# Tuning a helical minibinder against a rhodanese-like protein

The target, a rhodanese-like domain-containing protein from unclassified Oscillospiraceae (possibly just one domain of it): MNFETIPAKSLDGYIGRPDCMIIDLRDWEEYCQGHIKGAVCVPFEQFQKSVPLRKNVRYVLYCERGSASLMAAKRLAGLGYQASTVIGGILSYRGRHLVLCGEGERNRH

The starting design, a 68-residue minibinder: SNSSELKFLKKMKKMMSKMFDFLAILYLEAKANDGDDETLEMFEELYDSMQKMFKKVLELLKRLKREQ

Folding the sequences together gives this model.
């Protein structure tokens, strides 16, 4: 199964979808200083070890610049999961859905 | 002393990062399941609470480093 490469502007379309999970592969300090609304932080080293995943969910992966998320997306696709990776990472994101820790992450409505 | 407080907060930050790794895995599992809404809400509340605490630890670390 192939993975999908998406531009950062496409992230807005994934926010709040119940069939998707946006995963921030950076560390917790980076995540707290600014992340995509609704994203769950799972640092790359932890994500590659043993993360409980399900086949009915699309995993939209990003990191700082895109290289770690590309590696993670390739691995997931090889295991039969649905994966998208963000080219250029969060540094290429120019939208309005960057949030800090504790700001509106649960309130997607 | 500030040195002792800095050492404690750095250790606390490291411990919280490990707890976040575990909690994020549980949250991924709960979010991807066929939805016990009560369980998902509990994990969301824990996740938010941990984020708020972590933010405070980072702020205290920055403050203490400046006061050194």
């Amino acid at each position: 199964m192939n993975f999908e490469t998406i531009p950062a502007k496409s992230l807005d379309g994934y926010i709040g979808r119940p069939d998707c999970m946006i995963i921030d592969l950076r560390d917790w300090e980076e995540y707290c200083q600014g992340h995509i609304k609704g994203a769950v932080c799972v640092p790359f080293e932890q994500f590659q070890k043993s993360v409980p995943l399900r086949k009915n969910v699309r995993y939209v992966l990003y990191c700082e610049r895109g290289s770690a998320s590309l590696m993670a997306a390739k691995r997931l696709a090889g295991l039969g999961y649905q994966a998208s990776t963000v080219i250029g990472g969060i540094l290429s994101y120019r939208g309005r859905h960057l949030v800090l820790c504790g700001e509106g992450e649960r309130n997607r409505h | 002393s500030n040195s002792s407080e800095l050492k404690f907060l750095k250790k606390m930050k490291k411990m919280m990062s490990k707890m976040f790794d575990f909690l994020a895995i549980l949250y991924l599992e709960a979010k991807a399941n066929d939805g016990d809404d009560e369980t998902l809400e509990m994990f969301e509340e824990l996740y938010d609470s941990m984020q708020k605490m972590f933010k405070k630890v980072l702020e205290l670390l920055k403050r203490l480093k400046r006061e050194q």

The site on the target combines a helical stretch carrying W28, E29, Y31 and C32, strand residues M21 and I23, a patch from V40 to Q46, a loop from V51 to R54, and the segment from L100 to G104. All the structures and binding outcomes here come from computation, not measurement. Each variant is built on the best design so far, which I call the working design, and is compared with it.

## The two binder helices

F20->M replaces an aromatic ring in the binder's first helix with a flexible chain. The starting design has no reliably modelled position on the target, so F20 has no known partner. The variant is predicted to be a worse binder than the working design. Its placement is also uncertain, so contacts offer no explanation.

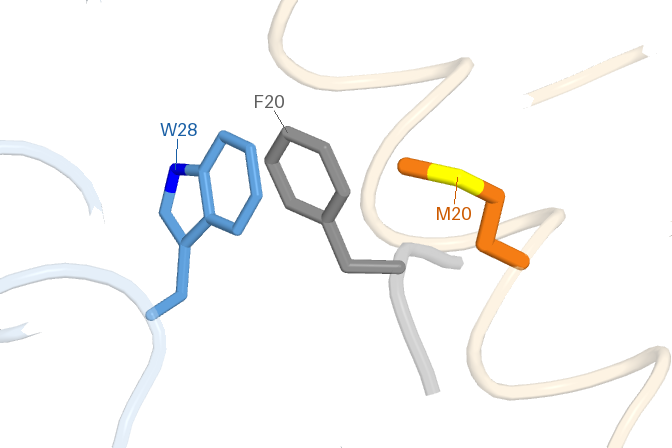
F20->M beside target W28, with the old side chain in gray, the new one in orange and target residues in blue. These views use one predicted model apiece and draw its polar contacts as dashes; the discussion ignores those that don't recur across predictions.

L58->I moves a side-chain branch closer to the backbone in the second helix, again with no established contact to start from. Introduced into the binder, it lowers the predicted affinity. The complex stays unresolved. Isoleucine generally suits helices less well than leucine, but that is only a guess at the cause.

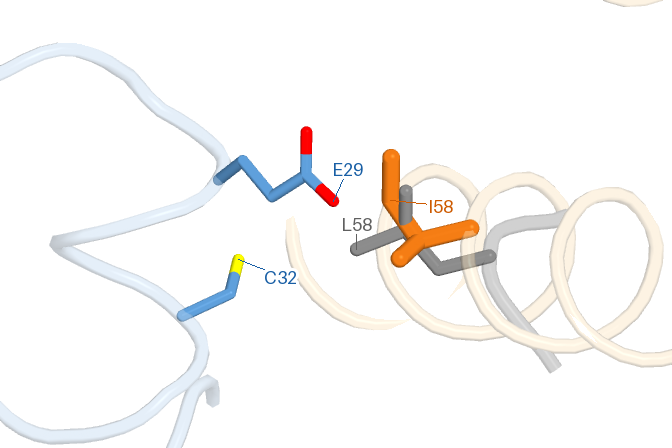
L58->I with target E29 and C32.

T39->K adds a positive charge early in the second helix, where T39 has no assignable partner. The variant is expected to leave the binder about as able to bind as before. No dependable binding arrangement emerges, and the change is dropped.

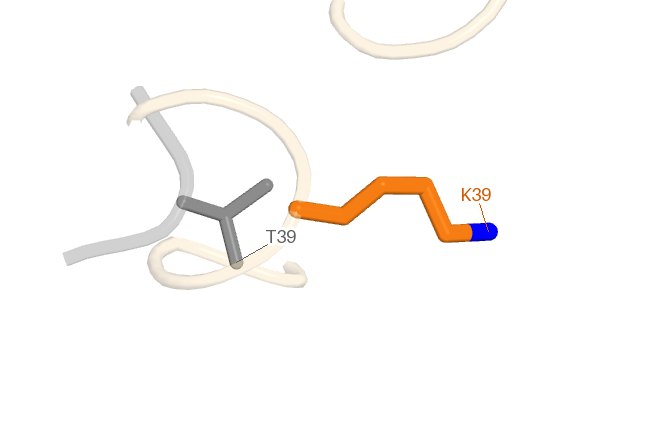
T39->K, with no target residue close enough to draw.

E44->A trims an acidic side chain with no known contacts from the same helix. With this change, modelled binding appears unaffected. A44 does lie against target R106, but that brings no evident benefit, and E44 stays.

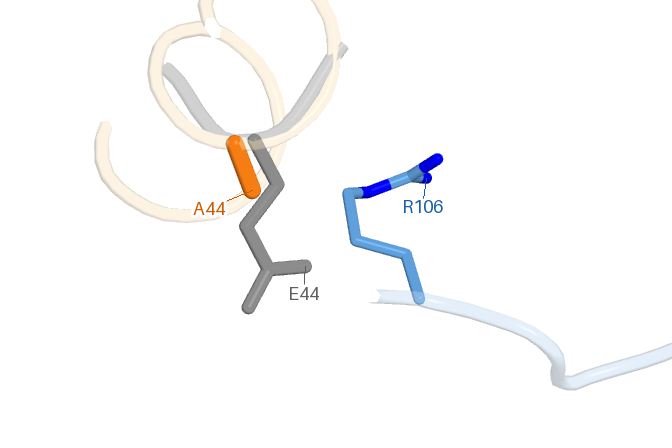
E44->A with target R106.

L28->Y + K31->I puts a ring and a branched hydrophobic group on the first helix, where neither original residue can yet be placed against the target. Once the pair is introduced, the predicted interaction weakens. The docking remains uncertain, and the two effects cannot be separated.

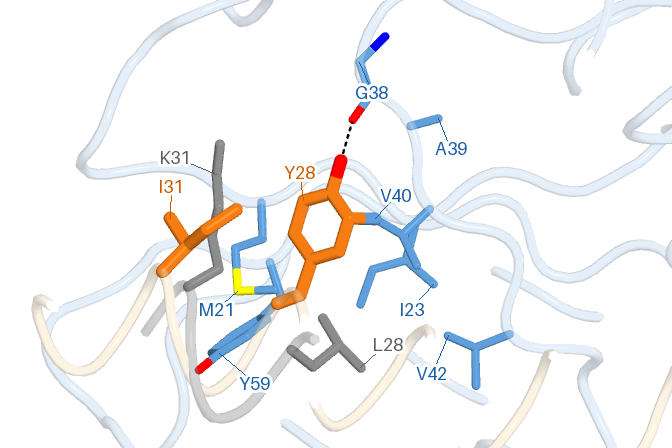
L28->Y + K31->I with target residues including M21, I23, V40 and Y59.

E45->W swaps a second-helix acid, also without a defined partner, for a large aromatic. Binding should persist about unchanged, according to the prediction. W45 finds no consistent hold on the target, so its extra hydrophobic surface probably goes unused.

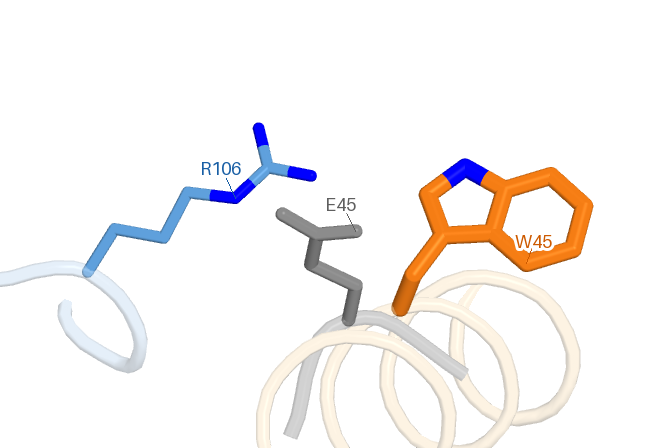
E45->W with target R106.

L58->Q makes position 58, whose contacts are still undefined, polar. This variant is computed to be a worse binder than the working design. It yields no trustworthy complex, so I can only note that both substitutes for leucine fare poorly in this background.

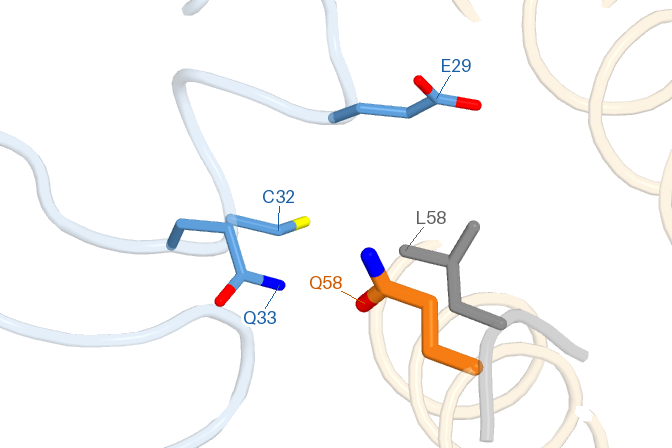
L58->Q with target E29, C32 and Q33.

L28->S shrinks the binder's other unplaced leucine to a small polar residue. It gives a predicted affinity that is compromised. Losing hydrophobic surface or helix stability could be responsible, but the model is too unsettled to say. The working design is still the starting sequence.

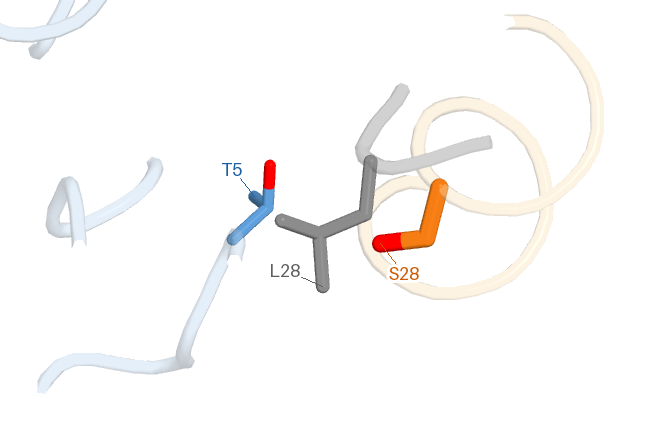
L28->S with target T5, the old binder overlaid on the new pose.

D21->T + D48->L removes a negative charge from each helix, at positions with no established target partners. The variant is predicted to leave the binder far better able to bind, and it becomes the working design.

The binder now has a defined position. T21 hydrogen-bonds to target W28 and rests against Q46, while L48 lies on target G104. Aspartate is costly to bury and is a poor helix former. Threonine offers a hydrogen bond without the charge, and leucine can cover the backbone that a glycine leaves exposed. Either change or both could account for the gain.

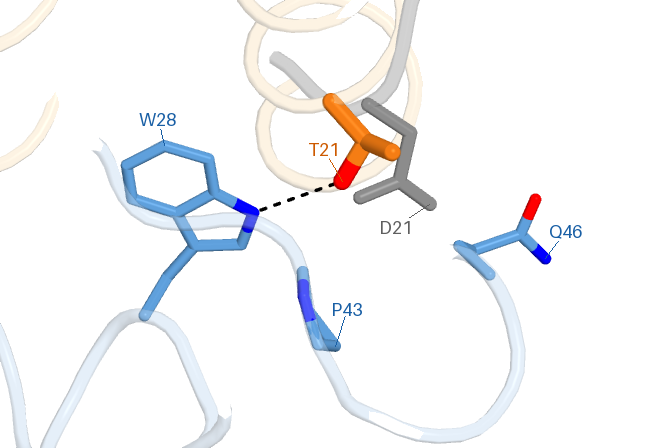
D21->T beside target W28, P43 and Q46.

## Around the target's P52 loop

A32->E puts a longer, charged side chain where the binder's alanine touches target L53. In its presence, predicted binding is diminished. E32 lies against target R54 and V57, with no salt bridge to the arginine. A likely cost is an uncompensated charge beside nonpolar surface, and A32 is retained.

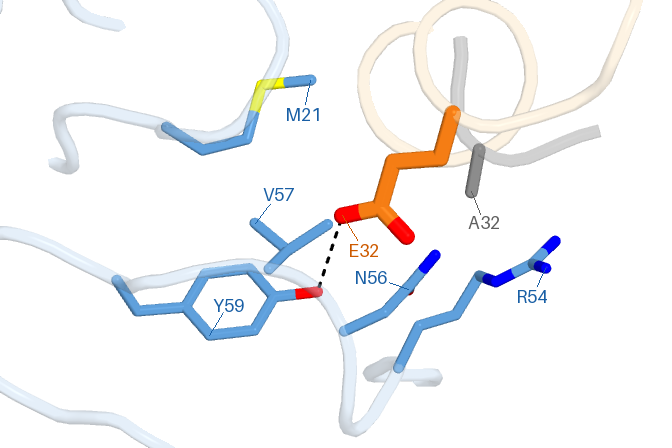
A32->E with target residues including M21, R54 and V57, the old binder overlaid on the new pose.

E29->Q + E44->K neutralizes one binder glutamate and reverses the charge of another. Neither has a persistent target contact in the working design. Once both are in, the modelled interaction weakens. Q29 touches target P52, and K44 stays out of steady contact. That does not explain the loss, which might instead involve overall charge or interactions within the binder.

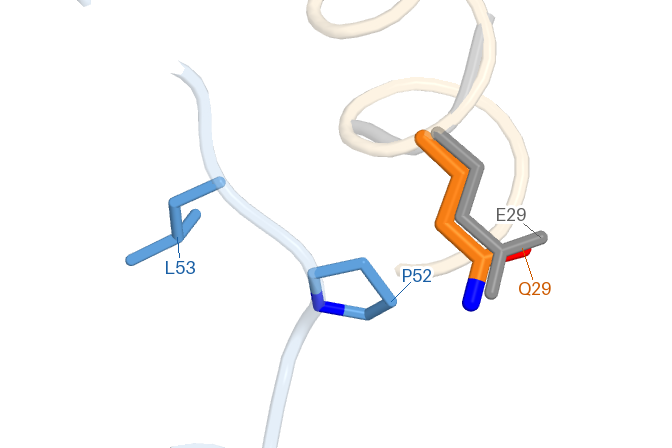
E29->Q with target P52 and L53.

## The face around target W28 and E29

L58->I comes up again, now with the leucine resting against target E29. Here binding is expected to persist about unchanged. I58 touches the same glutamate, which suggests that either shape can cover its nonpolar stem. L58 stays.

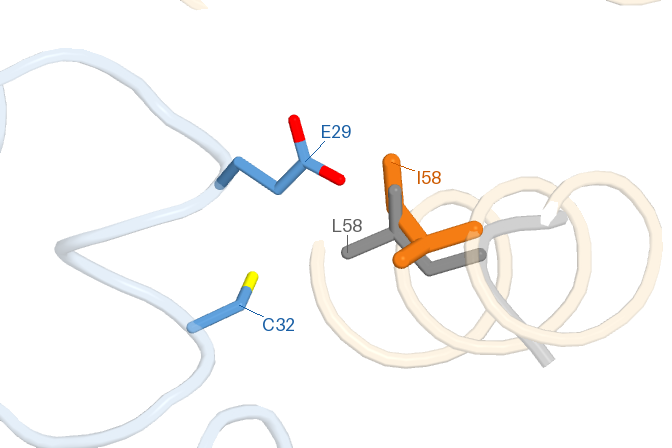
L58->I next to target E29 and C32.

S17->D + K62->P alters a binder serine that has a backbone hydrogen bond with target W28, and a lysine with no lasting target contact. The variant is predicted to be a far worse binder than the working design.

D17 lies against W28 without that hydrogen bond, P62 has no steady partner, and binder L58 picks up a contact with target C32. Aspartate brings charge to an aromatic surface, and proline breaks the hydrogen-bonding pattern of the second helix. Both are plausible liabilities, and this variant cannot tell them apart.

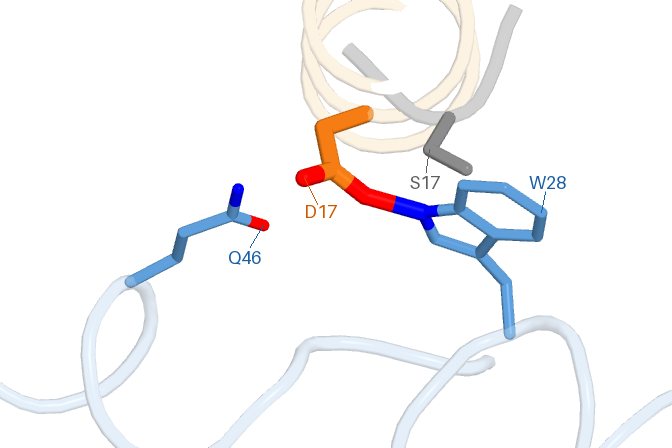
S17->D with target W28 and Q46.

F20->M also returns, with the phenylalanine now sitting against target W28. Introduced into this binder, it improves the predicted affinity and is carried forward.

M20 keeps the W28 contact. Binder Q51 gains a contact with W28 and gives up its hydrogen bond to target Y31, while binder Y47 stops touching target V40. A flexible chain may let the neighbors settle around the tryptophan more easily than a rigid ring does. The same change was unfavorable in the starting sequence, so its value seems to depend on a binder that is already seated.

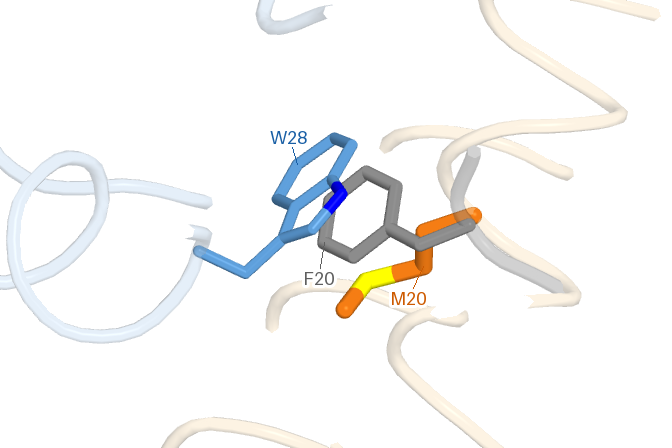
F20->M next to target W28.

Q51->E + L58->I changes the leucine on target E29 along with a glutamine that touches target W28 and C101 and hydrogen-bonds to the backbone of G102. The variant is expected to leave the binder less able to bind.

E51 hydrogen-bonds to target Y31 and touches Y31 and C101, but loses W28 and the G102 bond. I58 remains on target E29. Binder Y47 regains target V40, and binder S17 loses its backbone bond with W28. Since L58->I alone was neutral in the previous working design, I suspect position 51, where glutamate adds charge and cannot donate a hydrogen bond as glutamine can. It is not tested alone, though.

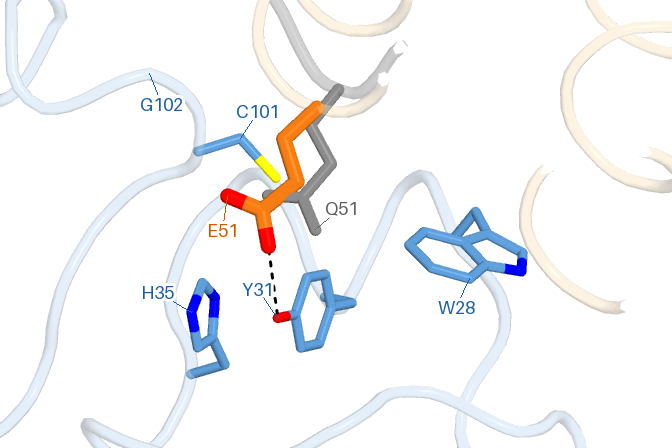
Q51->E among target W28, Y31, H35, C101 and G102.

## From target V42 and P52 across to W28

I25->L reshapes a binder side chain that nestles against target V42, Q46 and P52. Modelled binding appears unaffected. L25 touches target V51 instead, so this largely nonpolar patch seems to accept either isomer. The working design keeps I25.

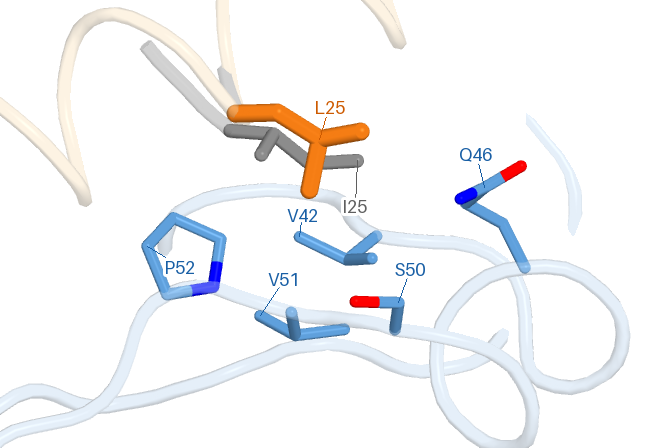
I25->L with target V42, Q46, S50, V51 and P52.

M20->L + L58->I changes the binder residues lying on target W28 and E29, respectively. With the pair introduced, the predicted interaction persists at about the same strength. Both contacts survive, although binder S17 loses its backbone bond with W28 and binder Y47 loses its bond to the backbone of target C41. This hints that another aliphatic residue can serve at position 20, and that those hydrogen bonds may be dispensable. Neither change is kept.

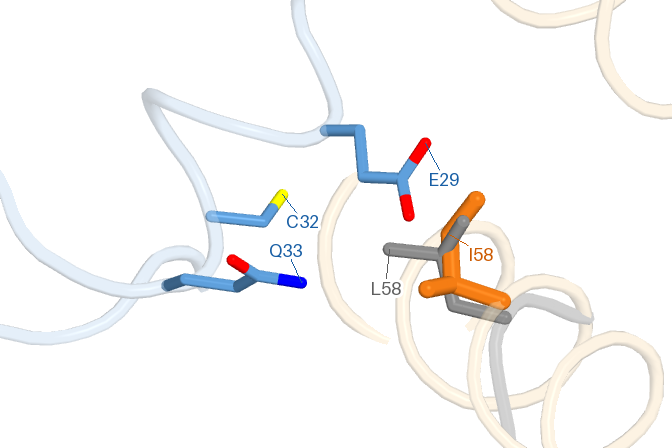
L58->I with target E29, C32 and Q33.

A32->F enlarges the binder alanine, which now touches target R54 and shares a backbone hydrogen bond with it. By the prediction, binding should stay about the same. F32 keeps both interactions and also reaches target M21 and V57. There appears to be room here, so the earlier penalty for glutamate probably reflects charge more than size. The added contacts bring no clear gain, and A32 remains.

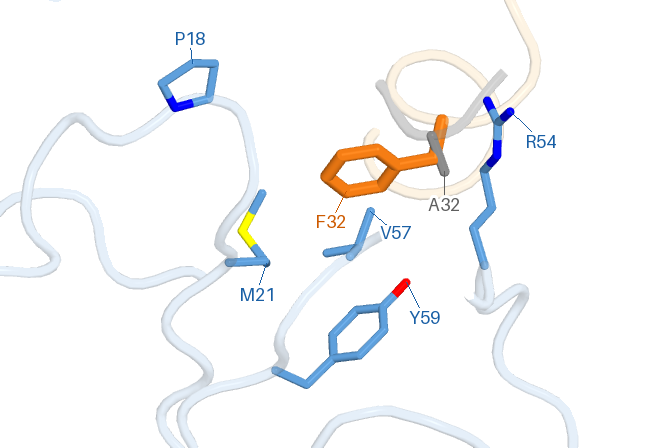
A32->F with target P18, M21, R54, V57 and Y59.

Y47->L replaces a binder tyrosine that leans on target W28 and hydrogen-bonds to the backbone of target C41. The variant is predicted to be a better binder than the working design, and it is adopted. L47 only grazes W28 and cannot make that hydrogen bond, so its contacts do not explain the gain. A smaller side chain may relieve crowding, or leucine may simply support the helix better.

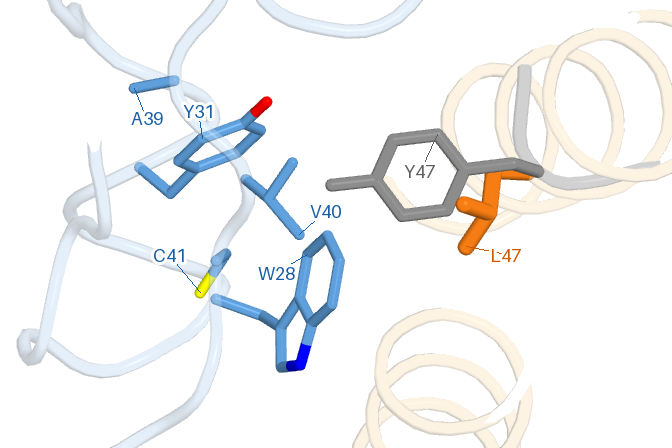
Y47->L with target W28, Y31, A39, V40 and C41.

## The resulting interface

The best design overall carries F20->M + D21->T + Y47->L + D48->L. It is predicted to bind far better than the starting design, and its interface is modelled with confidence.

Its sequence: SNSSELKFLKKMKKMMSKMMTFLAILYLEAKANDGDDETLEMFEELLLSMQKMFKKVLELLKRLKREQ

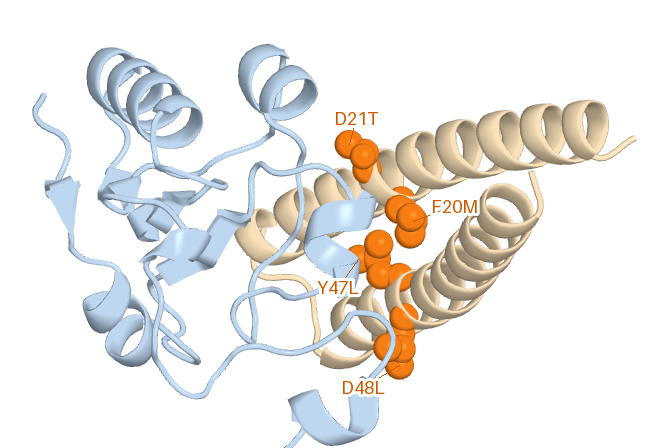
The whole final complex, with the target in pale blue, the binder in pale orange and side chains that differ from the start as orange spheres.

## What this target wants from a binder

The predictions favor uncharged side chains gathered around target W28. Binder M20, Q51 and F54 lie against it, and T21 supplies a hydrogen bond. Once the binder is seated, methionine is preferred to phenylalanine at position 20, and leucine to tyrosine at nearby 47. Threonine at 21 and leucine at 48 are supported as a pair.

The rest of the first helix offers mostly nonpolar surface: I25 to target V42 and P52, Y27 to V40, L28 to M21 and I23, and A32 to R54. Positions 25 and 32 tolerate the hydrophobic alternatives tried. Binder K13 adds a salt bridge to target E29, though it was never varied.

On the second helix, L48, Q51, K52 and K55 cover the target's C101 to G104 segment, with the neutral amide of Q51 bonding to the G102 backbone. F54 and L58 meet target E29, and either leucine or isoleucine serves at 58 in the seated binder.

The predictions argue against glutamate at binder position 32 and against keeping both aspartates at 21 and 48. Acids at 17 and 51 and proline at 62 are also suspect, although each was tested only alongside another change. Extra contacts are not worth chasing for their own sake, since phenylalanine at 32 adds them with no predicted benefit, while leucine at 47 gives them up and is favored.